A binder to this site on ADP-ribosylation factor 3 faces a mixed chemical problem. The largely helical surface sets acidic and basic side chains close together beside a nonpolar patch, so a charge that suits one neighbor may repel the next.

Target sequence: MGNSISKVLGKLFGSKEMKILMLGLDKAGKTTILYKLKLNKIKTSTPTVGFNVETVTYKNVKFNMWDVGGQQRLRPLWRHYFPATTALIFVIDSSARNRMEEAKEELYSIIGEKEMENVVLLVWANKQDLKDAMKPQEVSDFLELEKNLKNQPWCVIGSNALSGQGLVEGLSWISNNTNVPKK

Starting nanobody: QVQLQESGGGLVQAGGSLRLSCAASGRTSDLRLMGWFRQAPGKEREFVAAVSWRYDVTYNADSVKGRFTISRDNAKNTVSLQMNSLKPEDTAVYYCAASLRAPRYGNDYDYWGQGTQVTVSS

Predicted complex (target, then binder):
């Protein structure tokens, strides 16, 4: 029972070498997602001044996670994690309409980097349990994903990190849309 | 090697408009971002606006939102800044900048123009 999500990761990704970034603004729910997936017990932290990277490694799958936004001078440090990334997960608080423009700017800054131009993009439209949450299609429209991402796979999936809604579906979508060599 | 040439600066009355243009030449195929900075006398250079070279996404400093509009023409390798409702505090040398990275607000862009003077009189 306690390893069911870890078995799901193995089943979904198999021997694929996966390097996944899970990013988003503060309070979007990234840490809650990590806990719901039962990955918090194998995470490590790499603290720097104002910039913490949470890392999870499970077999051939590596997640790196941090909050985007904040001080511009810290952004060059992010470049260390961009090479060889296979997928980007961008977590959005769907109820925080006043932060959607900030989230959009951060997203396009990240995928505008050369090393990130071919990643597959999963957007978790998180906090779907909240009354005012934007629906996944509204998030997609606001981010203008159909207009801008013609040459890479992308998907917006509604999620609730507390219940686990949308999490397996999102990871399954990543697995089905990445073409990486097996180990 | 990318070279940037600004044009369109000048003297205008408060409330008026100007359109700046920046032409990029040389190895432009790897550009990711182009934008505008400005520097008033005795002040540090500050970000004004930028546009993604690949995506239809723009970034604007808060001080110019709603008044300035940046646009690009990738076929002509140009970026334009339409400046409306100009104020005396917009008086500065305006520099075109381009980057192989996507720094947005930072001033670590890779290439810089020589600047064009914008003066807004009251």
């Amino acid at each position: 029972m306690g390893n069911s999500i870890s078995k799901v990761l193995g089943k979904l990704f198999g021997s694929k070498e996966m390097k996944i970034l899970m990013l988003g603004l503060d309070k979007a729910g990234k840490t809650t997602i990590l806990y719901k997936l039962k990955l918090n017990k194998i995470k490590t932290s790499t603290p720097t001044v104002g910039f913490n990277v949470e890392t999870v490694t499970y077999k051939n799958v590596k997640f790196n996670m941090w909050d985007v936004g904040g001080q511009q001078r810290l952004r060059p440090l992010w470049r260390h994690y961009f090479p060889a990334t296979t997928a980007l997960i961008f977590v959005i608080d769907s109820s925080a309409r006043n932060r959607m423009e900030e989230a959009k700017e951060e997203l396009y800054s990240i995928i505008g980097e050369k090393e990130m131009e071919n990643v597959v993009l999963l957007v978790w439209a998180n906090k779907q349990d909240l009354k005012d949450a934007m629906k996944p299609q509204e998030v997609s429209d606001f981010l203008e994903l159909e207009k801008n991402l013609k040459n890479q796979p992308w998907c917006v999936i509604g999620s609730n990190a507390l219940s686990g809604q949308g999490l397996v579906e999102g990871l399954s979508w990543i697995s089905n849309n990445t073409n990486v060599p097996k180990k | 090697q990318v070279q940037l040439q600004e044009s369109g600066g000048g003297l205008v009355q408060a409330g008026g408009s100007l359109r700046l243009s920046c032409a990029a030449s040389g190895r432009t195929s790897d550009l990711r971002l182009m934008g505008w900075f400005r520097q008033a006398p005795g002040k540090e250079r500050e970000f004004v606006a930028a546009v993604s070279w690949r995506y239809d996404v723009t970034y604007n400093a808060d001080s110019v939102k709603g008044r300035f509009t940046i646009s690009r023409d990738n076929a002509k390798n140009t970026v334009s800044l339409q400046m409306n409702s100009l104020k005396p505090e917009d008086t500065a040398v305006y520099y075109c900048a381009a980057s192989l990275r996507a720094p947005r607000y930072g001033n670590d862009y890779d290439y810089w123009g020589q600047g064009t003077q914008v003066t807004v009189s009251s």

All structures and binding outcomes here were predicted by computer, and none was measured experimentally. Residues are numbered sequentially along each chain, not by an antibody scheme. Each round altered the parent, meaning the best design so far.

The thing to know about the opening swaps, Y55S/R104N, is that they greatly weakened predicted binding. In CDR2, Y55 had packed against target Y108, I111, G112, N148 and L149, while R104 in CDR3 had formed a salt bridge with target E106. The variant could not be placed reliably, and neither swap could be blamed alone.

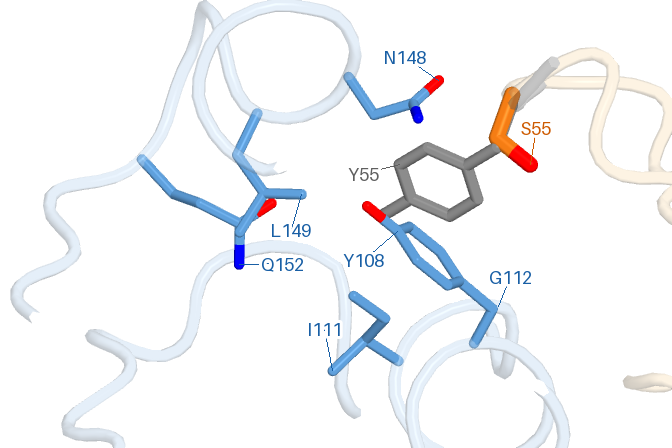
Y55S is overlaid on the parent's pose near target Y108, I111 and L149, with the old side chain gray, the new one orange and target residues blue. Throughout, dashed lines are the polar contacts of just the one model drawn; the text goes by what most predictions agree on, which may be fewer bonds.

Once the binder acquired Y59E/A102K, the complex was predicted to be far less stable. Binder Y59 had rested against target E105, and the backbone of A102 had hydrogen-bonded to target S109 and E113. No dependable pose emerged. A glutamate beside E105 may have been repelled, although the lysine could also have contributed.

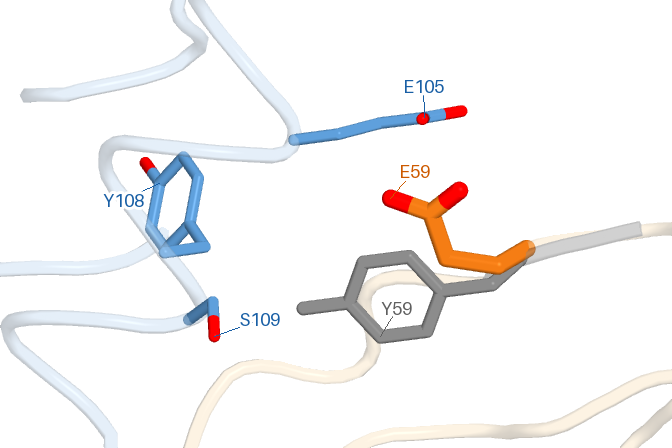
Y59E is overlaid on the parent's pose beside target E105, Y108 and S109.

Scoring of R32Y placed it far below the parent in predicted binding. This CDR1 arginine had paired with target E117, despite lying near the positive K114. With tyrosine the binding geometry became uncertain, suggesting that the salt bridge mattered in this parent.

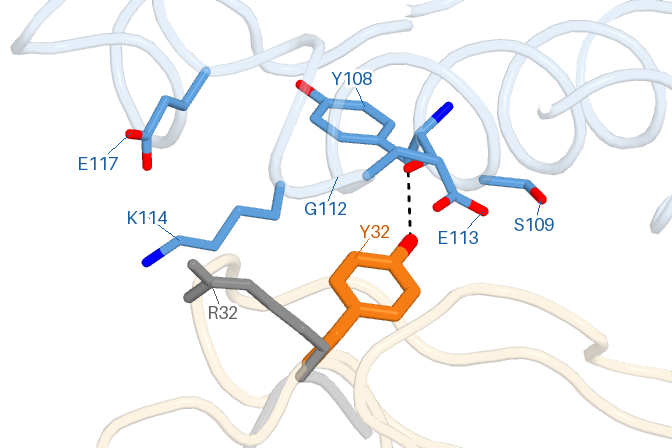
R32Y is shown with target G112, K114 and E117.

In the A102N variant, predicted recognition of the target improved. Asparagine packed against target S109 in place of alanine's backbone hydrogen bonds. Elsewhere, binder D30 gained a salt bridge to target K114, and binder R32 and Y105 gained packing, while R54 lost its salt bridge and R104 a hydrogen bond. The benefit may have come from this wider resettling. A102N was carried forward.

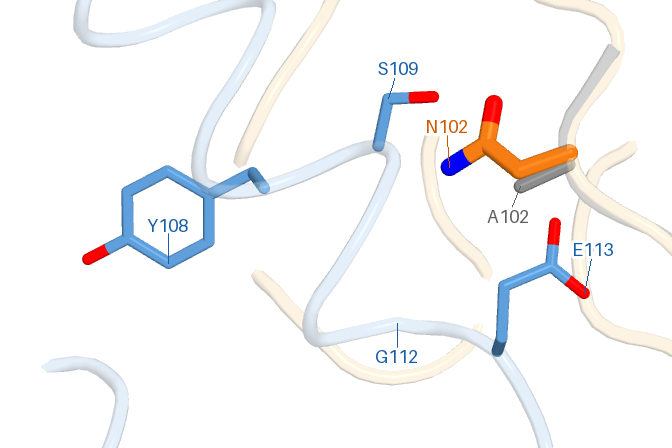
A102N is shown with target S109, G112 and E113.

The thing to know about R54L is that it left the predicted interaction about the same. In CDR2, arginine had contacted target E117 and Q152, whereas leucine only grazed G112. Those arginine contacts were apparently dispensable, but the swap was not kept.

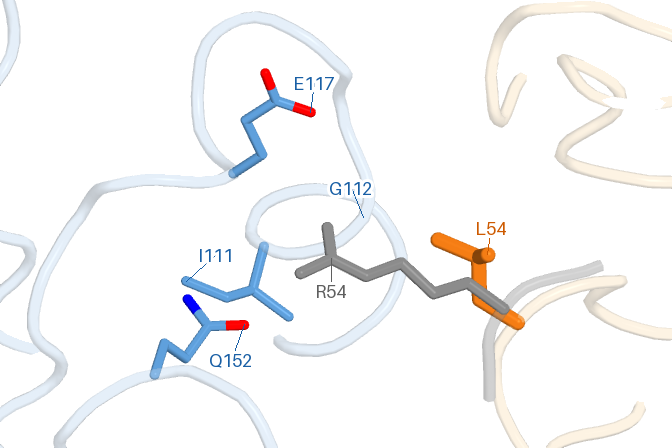
R54L is shown with target G112, E117 and Q152.

With D30Y in the binder, the modelled complex was less stable. The CDR1 aspartate's salt bridge to target K114 disappeared, and tyrosine found no lasting partner. A larger side chain seemed a poor exchange for a complementary charge.

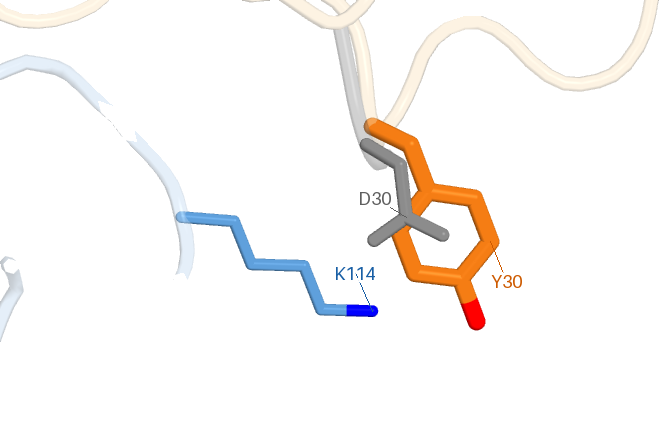
D30Y is shown with target K114.

Scoring of Y55T put its predicted binding far below the parent's. No reliable pose remained to inspect, but threonine is probably too short to cover the patch around target Y108, I111 and L149 as the ring had. This single swap suggested that losing the ring had also hurt Y55S/R104N.

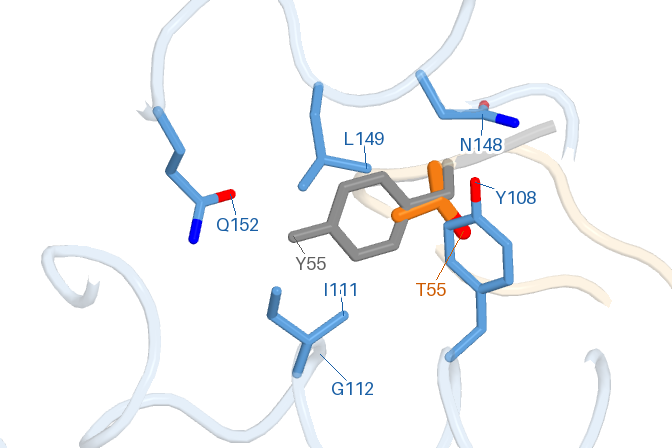
Y55T is overlaid on the parent's pose near target Y108, I111 and L149.

In the R101S/N102A variant, predicted recognition was poorer than in the parent. R101 in CDR3 had formed salt bridges with target E113 and E115 and packed against R79, whereas serine scarcely reached the surface. Alanine recovered its backbone hydrogen bonds but undid an earlier gain, so both swaps may have cost something.

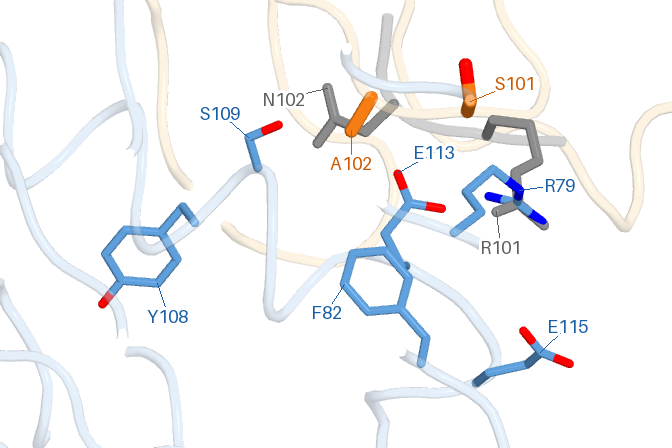
R101S/N102A is shown with target R79, S109, E113 and E115.

The thing to know about Y55F is that it strengthened the predicted interaction. Phenylalanine kept the ring's packing while giving up hydrogen bonds to target Q152 and the I111 backbone, and binder R32 gained one to the target G112 backbone. Read alongside serine and threonine, this implied that the largely nonpolar patch needed the ring and not the hydroxyl. Y55F joined the parent.

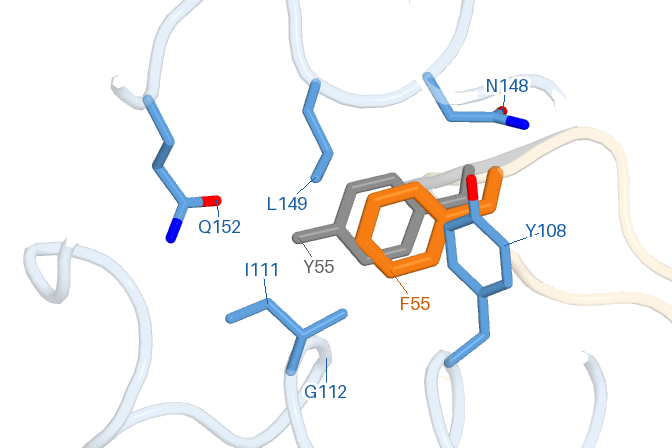
Y55F is shown with target Y108, I111, L149 and Q152.

After the binder acquired N102L/Y105N, the complex was predicted to be less stable. Leucine spread over target S109, G112 and E113, but asparagine at CDR3 position 105 lay against target Q72, surrendering tyrosine's hydrogen bond and packing with target E105. That loss may have outweighed the added packing, though the swaps were not separated.

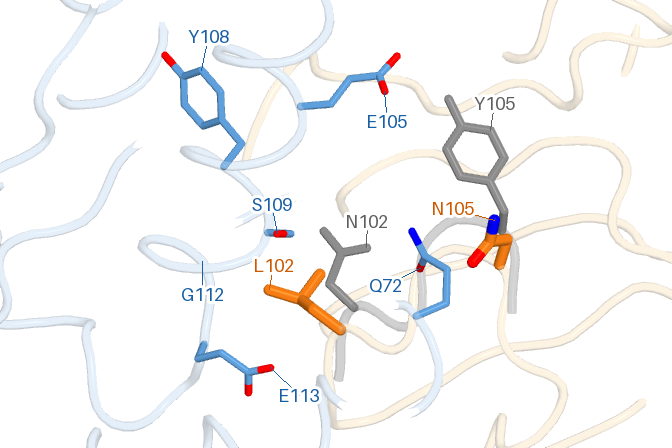
N102L/Y105N is shown with target Q72, E105, S109 and E113.

Scoring of R101S/Y105W placed it below the parent in computed binding. Serine again forfeited the salt bridges to target E113 and E115, while tryptophan engaged target Q72 and R75 instead of E105. The new contacts apparently did not repay those lost with the target's acids.

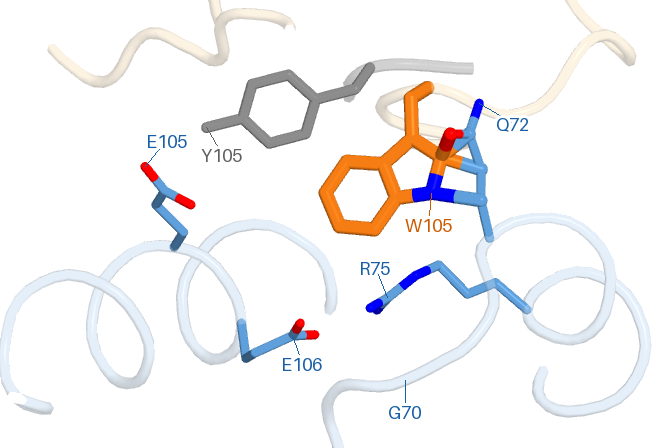
Y105W is shown with target Q72, R75 and E105.

In the R104L/Y105R variant, predicted recognition improved over the parent. Binder R104 had paired with target E105 and E106, but close to the positive R75. Leucine packed against target R75 and S109 without that repulsion, while the new R105 took over a salt bridge to target E105 and also contacted Q72. Moving the charge along by one residue plausibly suited this mixed surface better. Both swaps were kept, and they shared the credit.

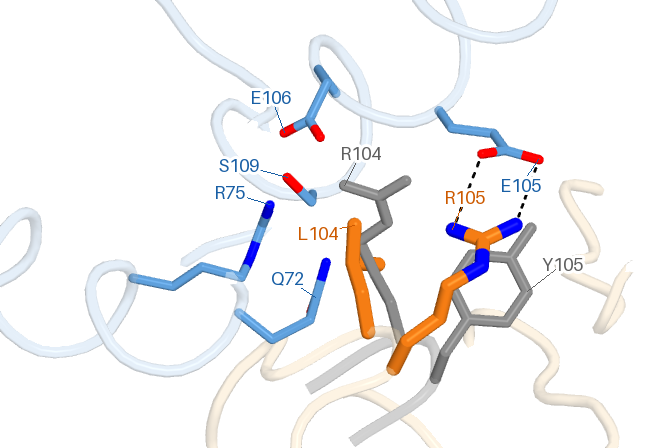
R104L/Y105R is shown with target Q72, R75, E105 and E106.

The thing to know about R54K/N102Y is that it strengthened modelled binding. Lysine lost arginine's hydrogen bond to target Q152 and made only glancing contact. Tyrosine extended the packing from target S109 to G112 and E113, kept a hydrogen bond to the G112 backbone, and used its own backbone to bond with target R75. That broader fit was a plausible cause, although it was not isolated. Both swaps entered the parent.

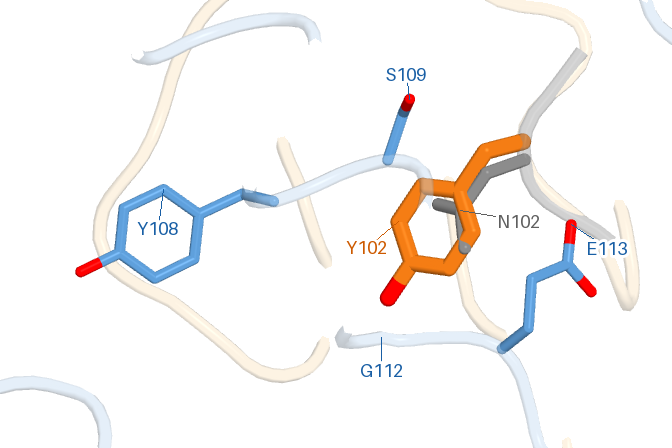
N102Y is shown with target S109, G112 and E113.

With D56N/R101L in the binder, the predicted complex was much less stable. In CDR2, asparagine kept the backbone hydrogen bond to target N148 but lost the salt bridge and packing with K147. Leucine still lay against target R79 but could not pair with E113 or E115. Removing charge pairs from two loops at once probably explained the large drop.

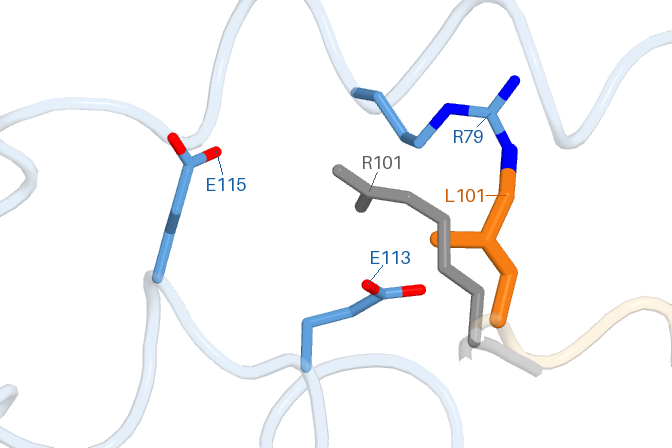
R101L is shown with target R79, E113 and E115.

Scoring of R101G/G106R left it far below the parent in predicted binding. Glycine gave up the salt bridges to target E113 and E115. At CDR3 position 106, previously just brushing target Q72, arginine packed against Q72 and P76 but approached the positive R75. Lost attraction, new repulsion and altered loop flexibility could all have contributed.

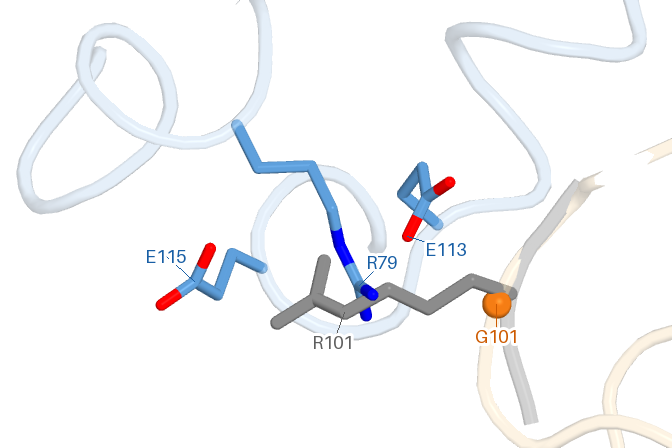
R101G is shown with target R79, E113 and E115.

The best design overall carried R54K/Y55F/A102Y/R104L/Y105R and was predicted to bind far better than the starting nanobody, with a confidently modelled interface.

Its sequence: QVQLQESGGGLVQAGGSLRLSCAASGRTSDLRLMGWFRQAPGKEREFVAAVSWKFDVTYNADSVKGRFTISRDNAKNTVSLQMNSLKPEDTAVYYCAASLRYPLRGNDYDYWGQGTQVTVSS

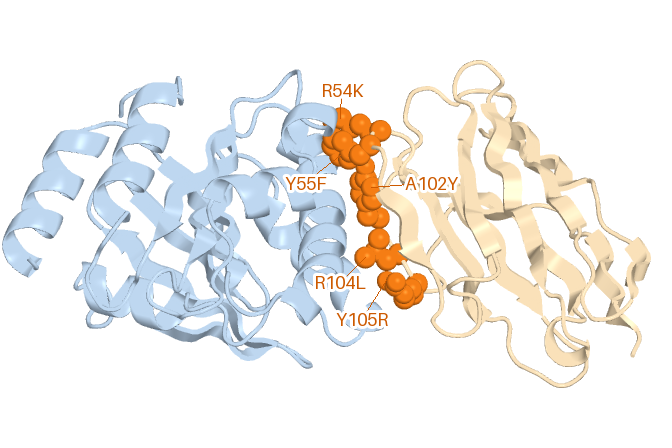
The whole final complex is shown with the target pale blue, the binder pale orange and side chains that differ from the start as orange spheres.

For this target, the predictions favored an aromatic ring at binder position 55, best as phenylalanine, against target Y108, I111 and L149. In CDR3 they favored tyrosine at 102 across target S109, G112 and E113, and leucine at 104 beside target R75, combined with arginine at 105 to meet target E105. Binder position 54 appeared tolerant.

They also favored keeping binder R101 against target E113 and E115, since every variant that replaced it fared worse, though always with another swap present. Binder D30 and R32 were better left alone than turned into tyrosines, and paired swaps gave less direct support for keeping D56 and Y59. The changes to avoid were small polar residues at binder position 55 and, more tentatively, new charges beside like charges such as target R75 and E105.